# Side-chain chemistry of a minibinder against a chemoreceptor zinc-binding domain

This site asks a binder to cover hydrophobic side chains spread over several helices while accommodating the lysines, acids and amides between them. Burying hydrocarbon is generally favorable, but taking water away from a polar group is costly unless it gets a new partner. The target is a chemoreceptor zinc-binding domain-containing protein from Pseudomonadota, possibly just one domain of it.

Target sequence: MNFLEIISAHVRWKQRLLDYIADSSEKLDPALVGADDHCKLGKWIYGEGQAYAGLPHFEKVRAEHANFHKHAAAVVTFVNLGDHATAQQVLNGEYAKTSNSLKREIIVLAQEVGATPEP

Starting minibinder, 67 residues: SWSDEELRAIGLDPDLYRAAVESGAAYEAERKAFWALSPAERKRKLRREAEEEIERFRKAYRGEISD

Computed backbone of the complex, before any changes:
């Protein structure tokens, strides 16, 4: 698992959401944006990553990652409803808080995984 | 404004909406400044910020920031 690539992908989500606020002519689906099991991290969490489910920060990453996608979906939903002010407020508020926490937790989990013997 | 019932009907968490509204005033000046930029300026700013953030996490992943 390349955790740096995972972090990079999630860092770029803010730009995607702000671009969507600026131009929503090609509609995003909140259900797809909100799903936490389609991206590389999500596929790992619910697949091979289960071998590490006992590590202290595994559940923290899972929960923060799910919340990250939930907040991203909320931004998209408010844009689709024409409420760009609320979309921006979610992005600056709970989205940003969750995004920062998620990235910190991914670093800690990556260190725990790196310290765990593998077959 | 959105009622709890309307929010739940479209799959949104009312507590998330309330938190967004409560925090919005704190970021109003930053929001206005950002949207006053041209589309090209916004795209450049966001790209630069993402690259800087990725580099910070690259260093933390290698342990360099903890030094």
């Amino acid at each position: 698992m390349n955790f740096l690539e995972i972090i990079s992908a999630h860092v770029r989500w803010k730009q995607r959401l702000l671009d969507y606020i600026a131009d929503s002519s090609e509609k995003l689906d909140p259900a797809l944006v909100g799903a936490d099991d389609h991206c590389k991290l999500g596929k790992w969490i619910y697949g091979e990553g289960q071998a590490y489910a006992g590590l202290p920060h595994f559940e923290k990453v899972r929960a923060e990652h799910a919340n990250f996608h939930k907040h991203a979906a909320a931004v998209v939903t408010f844009v689709n409803l024409g409420d760009h002010a609320t979309a921006q407020q979610v992005l600056n508020g709970e989205y940003a808080k969750t995004s920062n926490s998620l990235k910190r937790e991914i670093i800690v989990l990556a260190q725990e995984v790196g310290a765990t013997p593998e077959p | 404004s959105w009622s709890d019932e309307e929010l739940r009907a479209i799959g949104l968490d009312p507590d998330l909406y309330r938190a967004a509204v409560e925090s919005g005033a704190a970021y109003e000046a930053e929001r206005k400044a950002f949207w006053a930029l041209s589309p090209a300026e916004r795209k450049r700013k966001l790209r630069r910020e993402a690259e800087e953030e990725i580099e910070r996490f690259r260093k933390a992943y290698r342990g360099e920031i903890s030094d």

All structures and outcomes here are computed rather than measured, with each effect resting on how a structure prediction model rates the interface.

The binder has three helices. The first helix and the following loop lie by target Ala74, Thr77, Phe78 and Leu81. The second runs past target Val90 toward Leu18, and the third reaches target Ile7, Val11, Lys103 and Ile107. Each trial changes the baseline, meaning the best design so far, and is compared with it.

## 1. Phe34→Ile

Predicted affinity is lower with Phe34→Ile. In the baseline, this ring on the binder's second helix rests against target Leu18. Isoleucine is also hydrophobic, but it is shorter and branches near the backbone, so it may not reach as well. The variant has no reliable pose in which to check that.

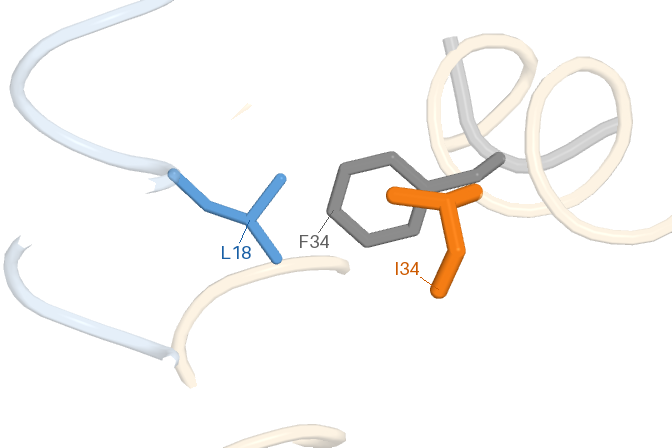
Phe34→Ile beside target Leu18, with the old side chain gray, the new one orange and target residues blue. Each close-up shows one of several predicted models, with close polar atoms joined by dashes; the discussion ignores those that don't recur across predictions.

## 2. Glu53→Asp

Glu53→Asp gives a poorer predicted binder. From the third helix, binder Glu53 touches target Val11 and forms a salt bridge with target Lys103. The variant cannot be placed with confidence. Since aspartate keeps the charge and drops one methylene, the likely lesson is that the acid also needs enough reach.

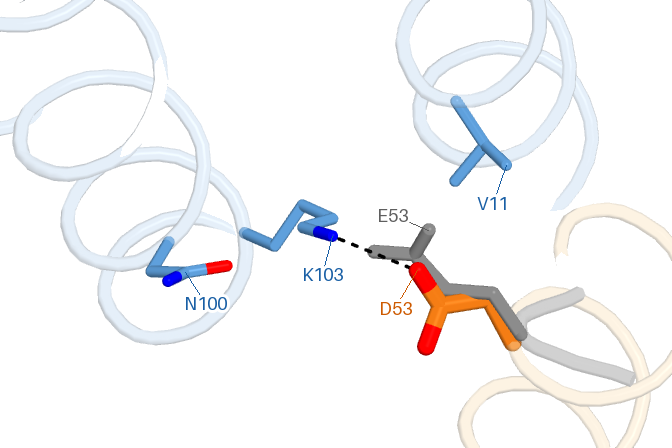
Glu53→Asp with target Val11, Asn100 and Lys103.

## 3. Tyr17→Asp

The predicted effect of Tyr17→Asp is strongly negative. Binder Tyr17, in the second helix, lies against target Phe78 and Thr86, and no dependable complex emerges after the swap. Aspartate removes a broad aromatic surface and would put a charge beside a phenyl ring, both plausible costs.

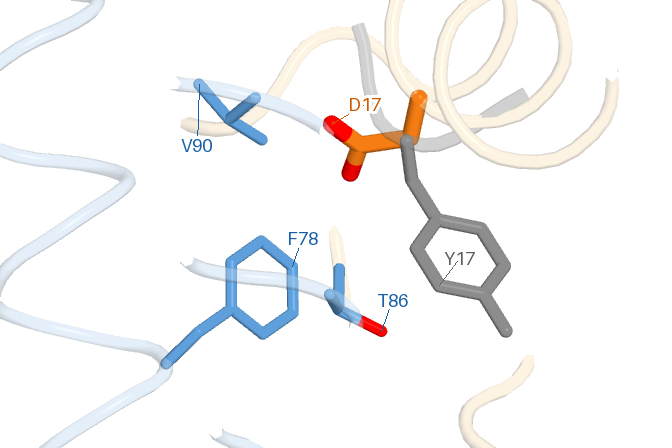
Tyr17→Asp laid onto the baseline pose, with target Phe78, Thr86 and Val90.

## 4. Tyr27→Glu

Tyr27→Glu scores below the baseline. The tyrosine, farther along the binder's second helix, contacts target Asn92. A polar neighbor might seem to suit glutamate, but a flat amide can also pack against a ring. Losing that packing is a possible cause, though the variant's placement is too uncertain to tell.

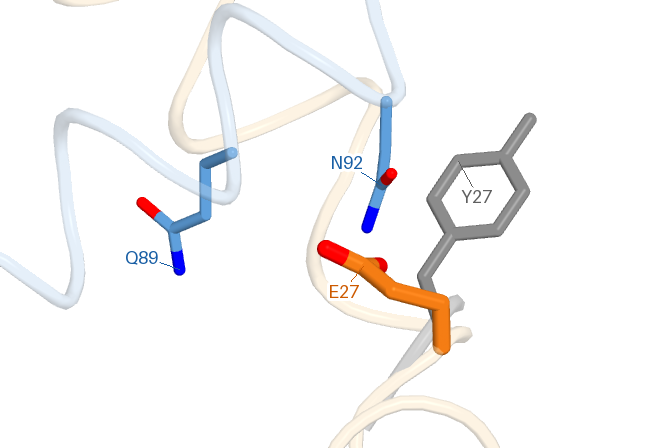
Tyr27→Glu near target Gln89 and Asn92.

## 5. Leu12→Asp

With Leu12→Asp, predicted binding is greatly reduced. Leu12 projects from the binder's loop between the first two helices onto target Ala74, Thr77 and Phe78. The variant finds no convincing pose, probably because this largely nonpolar patch offers a carboxylate little in return for shedding its water.

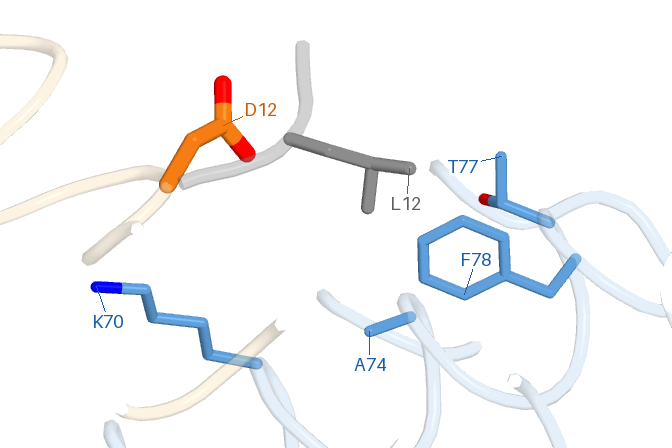
Leu12→Asp superimposed on the baseline pose, with target Lys70, Ala74, Thr77 and Phe78.

## 6. Phe57→Arg

Phe57→Arg is a far poorer predicted binder. Phe57, on the binder's third helix, meets target Ile7, Lys103 and Ile107. Arginine would bring a positive charge to two isoleucines and a lysine, suggesting both poor solvation and repulsion. Its actual contacts cannot be assigned reliably.

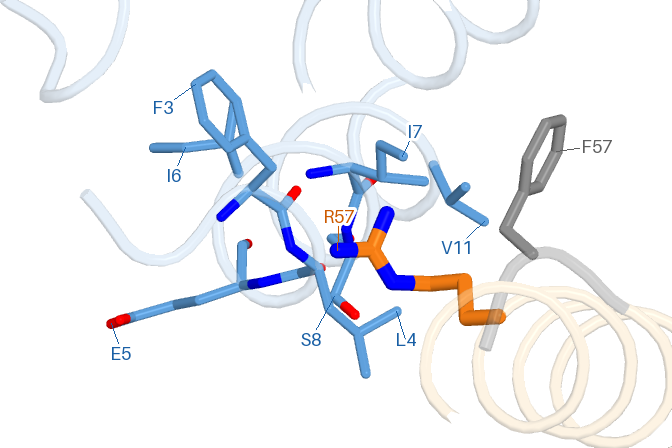
Phe57→Arg laid onto the baseline pose, with target residues including Leu4, Ile7 and Val11.

## 7. Leu12→Glu

Leu12→Glu lowers predicted affinity. Again an acid replaces the leucine covering target Ala74, Thr77 and Phe78, and again the pose is uncertain. The penalty is smaller than with aspartate, perhaps because the longer chain supplies some hydrocarbon and lets the charge sit nearer water.

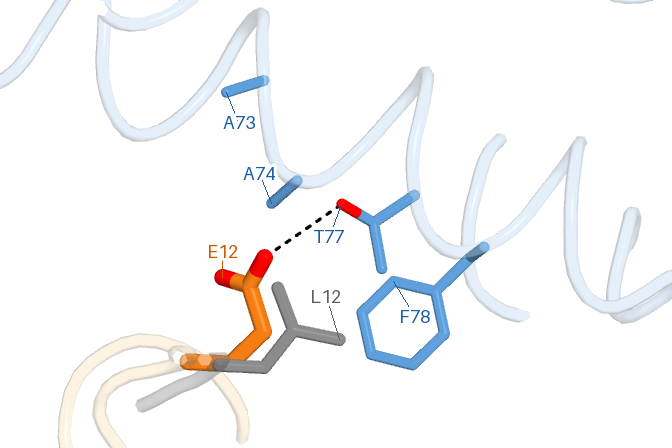
Leu12→Glu with target Ala73, Ala74, Thr77 and Phe78.

## 8. Arg47→Ser

Predicted binding is essentially unchanged by Arg47→Ser. Either residue at this third-helix position only grazes target Gln15, so there seems to be little interaction to lose, despite the large change in size and charge. The starting design remains the baseline.

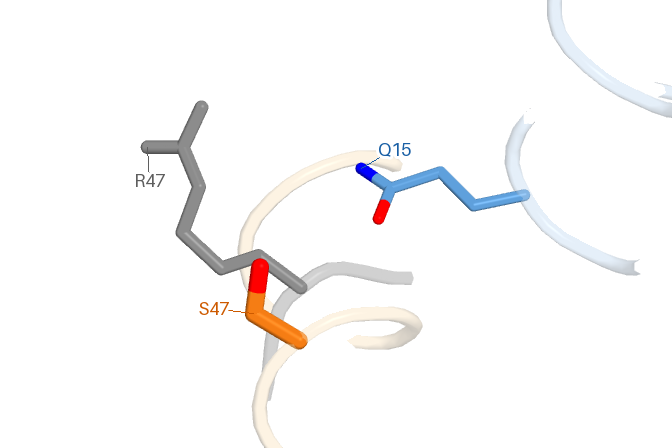
Arg47→Ser near target Gln15.

## 9. Ile10→Leu

Predicted affinity is higher with Ile10→Leu. Both isomers reach from the binder's first helix to target Leu81, so the contacts alone do not explain the gain. Leucine may fit a little differently, and it generally favors helices more than β-branched isoleucine does. Leu10 is carried forward.

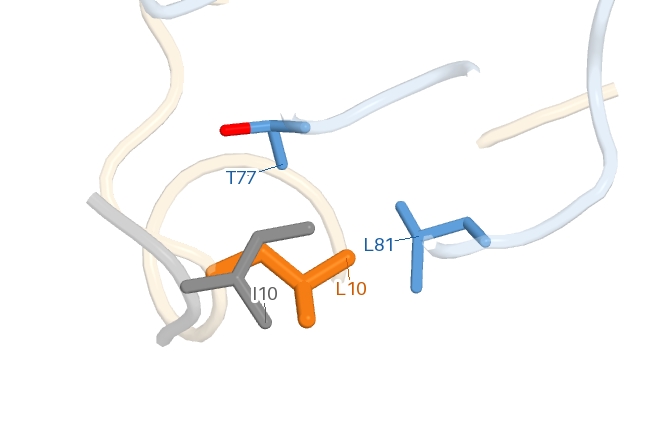
Ile10→Leu with target Thr77 and Leu81.

## 10. Phe57→Gln

Phe57→Gln scores far below the new baseline. The ring's packing around target Ile7 and Lys103 gives way to a complex with no trustworthy arrangement. Glutamine is neutral, so charge cannot be the only problem at this position. A long polar side chain seems unsuited to the hydrophobic surroundings.

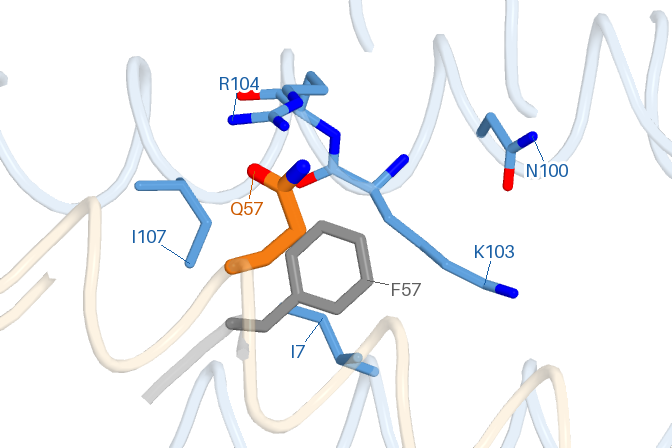
Phe57→Gln overlaid on the baseline pose, with target Ile7, Asn100, Lys103, Arg104 and Ile107.

## 11. Phe34→Arg

Phe34→Arg sharply reduces predicted binding. A charged group replaces the ring that covers target Leu18, and the binder is no longer placed with confidence. Isoleucine costs less against its own baseline, which suggests that hydrophobicity meets part of the need here and the ring's size or shape meets the rest.

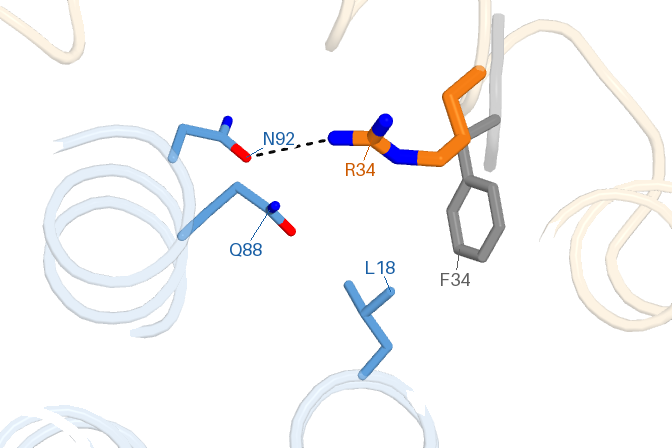
Phe34→Arg with target Leu18, Gln88 and Asn92.

## 12. Glu53→Leu

For Glu53→Leu, predicted affinity is much lower. Leucine could in principle keep the contact with target Val11, but it cannot form the salt bridge to target Lys103. No firm pose is available, so an unpaired lysine is an inferred explanation.

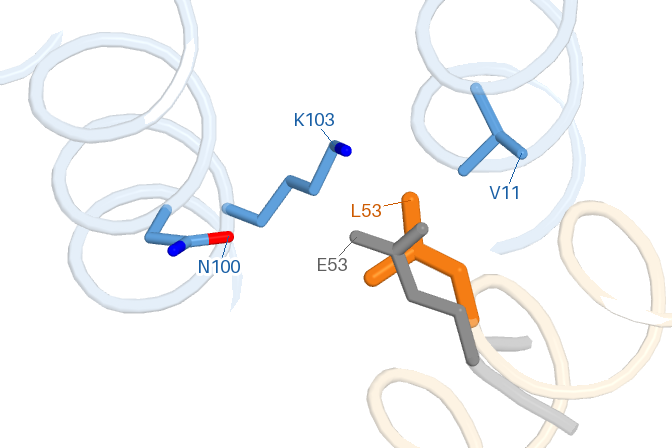
Glu53→Leu laid onto the baseline pose, with target Val11, Asn100 and Lys103.

## 13. Glu53→Phe

Glu53→Phe has a large negative predicted effect. The ring also gives up the pairing with target Lys103, adds bulk, and leaves the binding mode unresolved. Both hydrophobic replacements cost more than aspartate does, suggesting that charge matters most at binder position 53, followed by length.

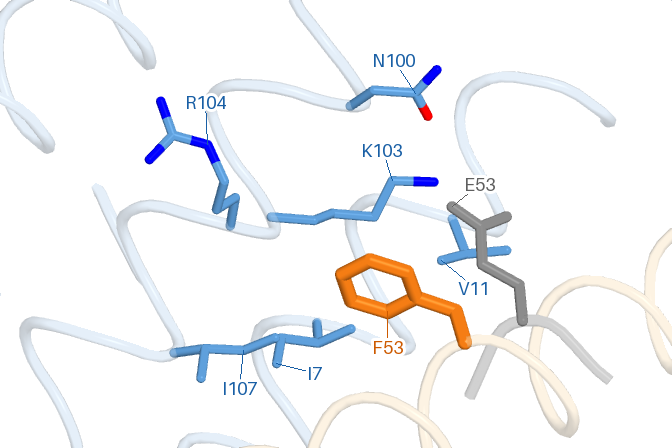
Glu53→Phe among target Ile7, Val11, Asn100, Lys103, Arg104 and Ile107.

## 14. Ala60→Leu

Ala60→Leu makes a better predicted binder. Near the end of the binder's third helix, both residues make only marginal contact with target Ile107 and Gln111, so no clear new interaction accounts for the result. Leucine might loosely shield the isoleucine. The baseline now carries Leu10 and Leu60.

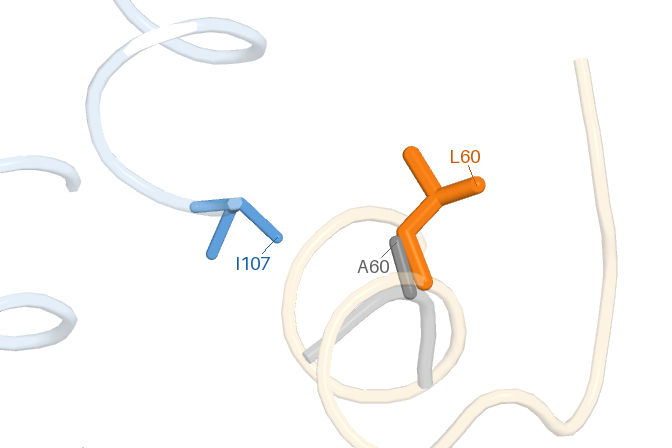
Ala60→Leu beside target Ile107.

## 15. Asp13→Glu

Predicted binding is reduced with Asp13→Glu. Asp13, in the binder's loop, lies against target Lys70 and forms a salt bridge with it, whereas glutamate holds no consistent target contact. Nearby, binder Leu7 loses target Phe78 and binder Leu12 loses target Thr77, while binder Leu10 and Ala20 pick up target Thr77 and Glu94, respectively.

The extra methylene appears to misplace the charge and disturb the neighboring packing. Binder position 53 prefers the longer acid and this one the shorter, so each salt bridge needs its own geometry considered.

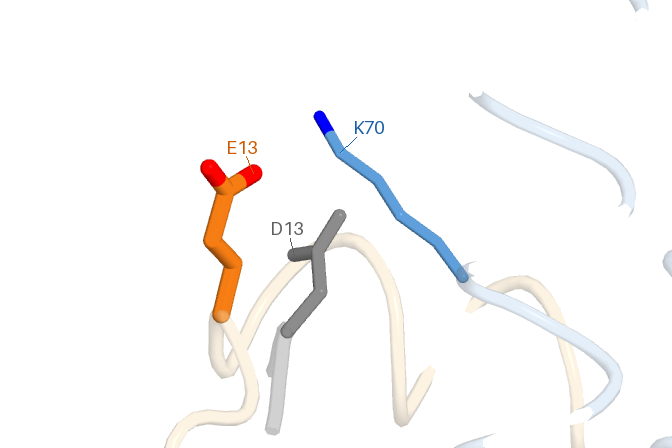
Asp13→Glu near target Lys70.

## 16. Tyr61→Arg

Tyr61→Arg leaves predicted affinity far lower. In the current baseline, this third-helix tyrosine spans target Ile107, Ala110, Gln111 and Pro117. The variant has no well-defined pose. A flexible, charged chain is probably a poor substitute for a rigid ring over this mostly nonpolar surface.

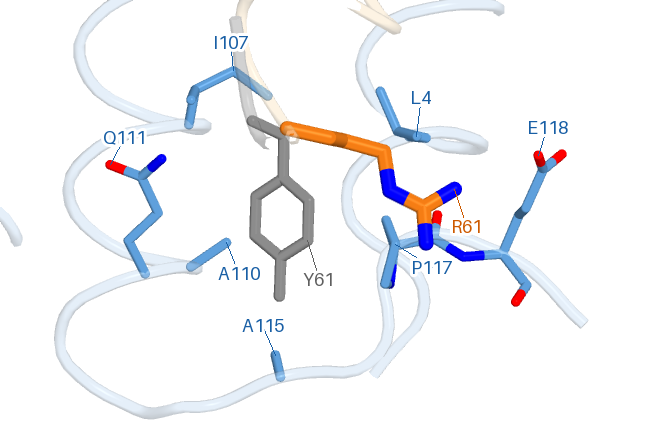
Tyr61→Arg placed on the baseline pose, with target residues including Ile107, Ala110, Gln111 and Pro117.

## 17. Leu12→Phe

The Leu12→Phe variant scores below the baseline. Phenylalanine keeps target Ala74 and Phe78 but loses Thr77, and binder Leu16 gains a contact with target Lys70. Unlike the acids, the ring preserves a defined complex. The patch therefore seems to want hydrocarbon, preferably in leucine's branched shape.

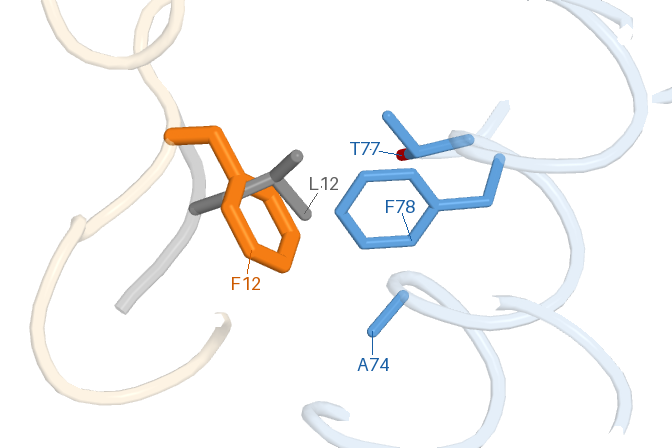
Leu12→Phe with target Ala74, Thr77 and Phe78.

## 18. Phe57→Ala

The predicted effect of Phe57→Ala is positive. In this baseline the ring contacts target Ile7, Lys103 and Arg104, while alanine contacts Ile7 and Ile107. Elsewhere, binder Leu60 settles onto target Ile107 and binder Trp35 gains target Leu18. Binder Ile54 loses target Val11, and binder Tyr61 loses target Ile107.

A small, nonpolar, helix-favoring residue may let the third helix seat differently. That fits the arginine and glutamine results if their problem is the long polar chain they introduce more than the ring they remove. Alanine is tested only alongside Leu60, so the gain could depend on that neighbor. Ala57 joins the baseline.

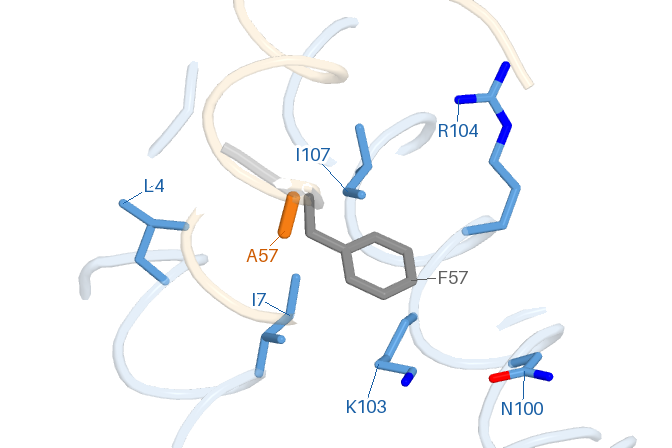
Phe57→Ala with target Leu4, Ile7, Asn100, Lys103, Arg104 and Ile107.

## 19. Leu46→Met

Leu46→Met scores about level with the baseline. Both side chains lie against target Gln15 and Leu18 from the binder's third helix, and the methionine variant adds a backbone hydrogen bond with Gln15. The extra bond brings no evident predicted benefit, perhaps because methionine's flexibility offsets it. Leu46 stays.

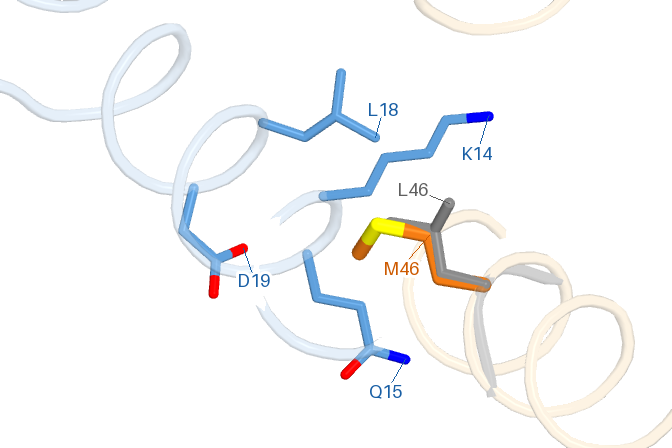
Leu46→Met with target Lys14, Gln15, Leu18 and Asp19.

## The resulting design

The best design is Ile10→Leu + Phe57→Ala + Ala60→Leu. It is a far better predicted binder than the start, and its interface is modelled with confidence.

Final sequence: SWSDEELRALGLDPDLYRAAVESGAAYEAERKAFWALSPAERKRKLRREAEEEIERARKLYRGEISD

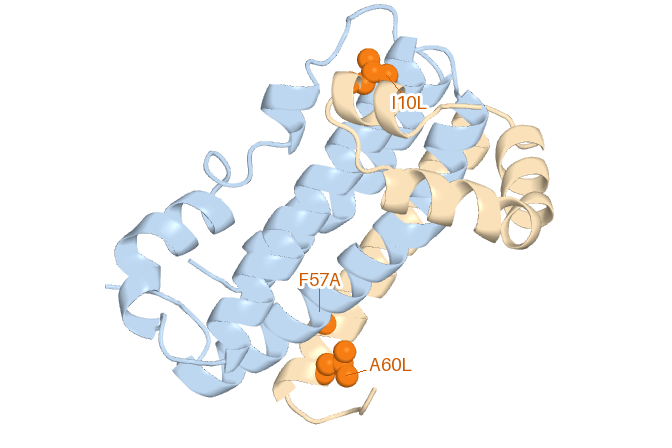
The whole final complex, with the target pale blue, the binder pale orange and the side chains that differ from the start as orange spheres.

## What this target wants from a binder

The predictions favor well-fitted hydrophobic residues around target Phe78 and Leu81: leucine at binder positions 10 and 12, and tyrosine at 17. They also favor keeping binder Phe34 over target Leu18, binder Tyr27 by target Asn92 and binder Tyr61 by target Ala110. The three tyrosines are compared only with charged replacements, so other nonpolar options remain open. At target Ile7 and Ile107, the preferred pairing is a small alanine at binder position 57 with a larger leucine at 60.

Two target lysines are best served, in these predictions, by acids of particular lengths: binder Asp13 for Lys70 and binder Glu53 for Lys103. Binder positions 46 and 47 tolerate the one mutation tried at each.

The predictions disfavor charged or long polar side chains on the hydrophobic patches, hydrocarbon in place of binder Glu53, and exchanging one acid for the other at either tested salt bridge. Extra bulk is no dependable route to higher predicted affinity either, since phenylalanine scores below a smaller nonpolar residue at both binder positions 12 and 57.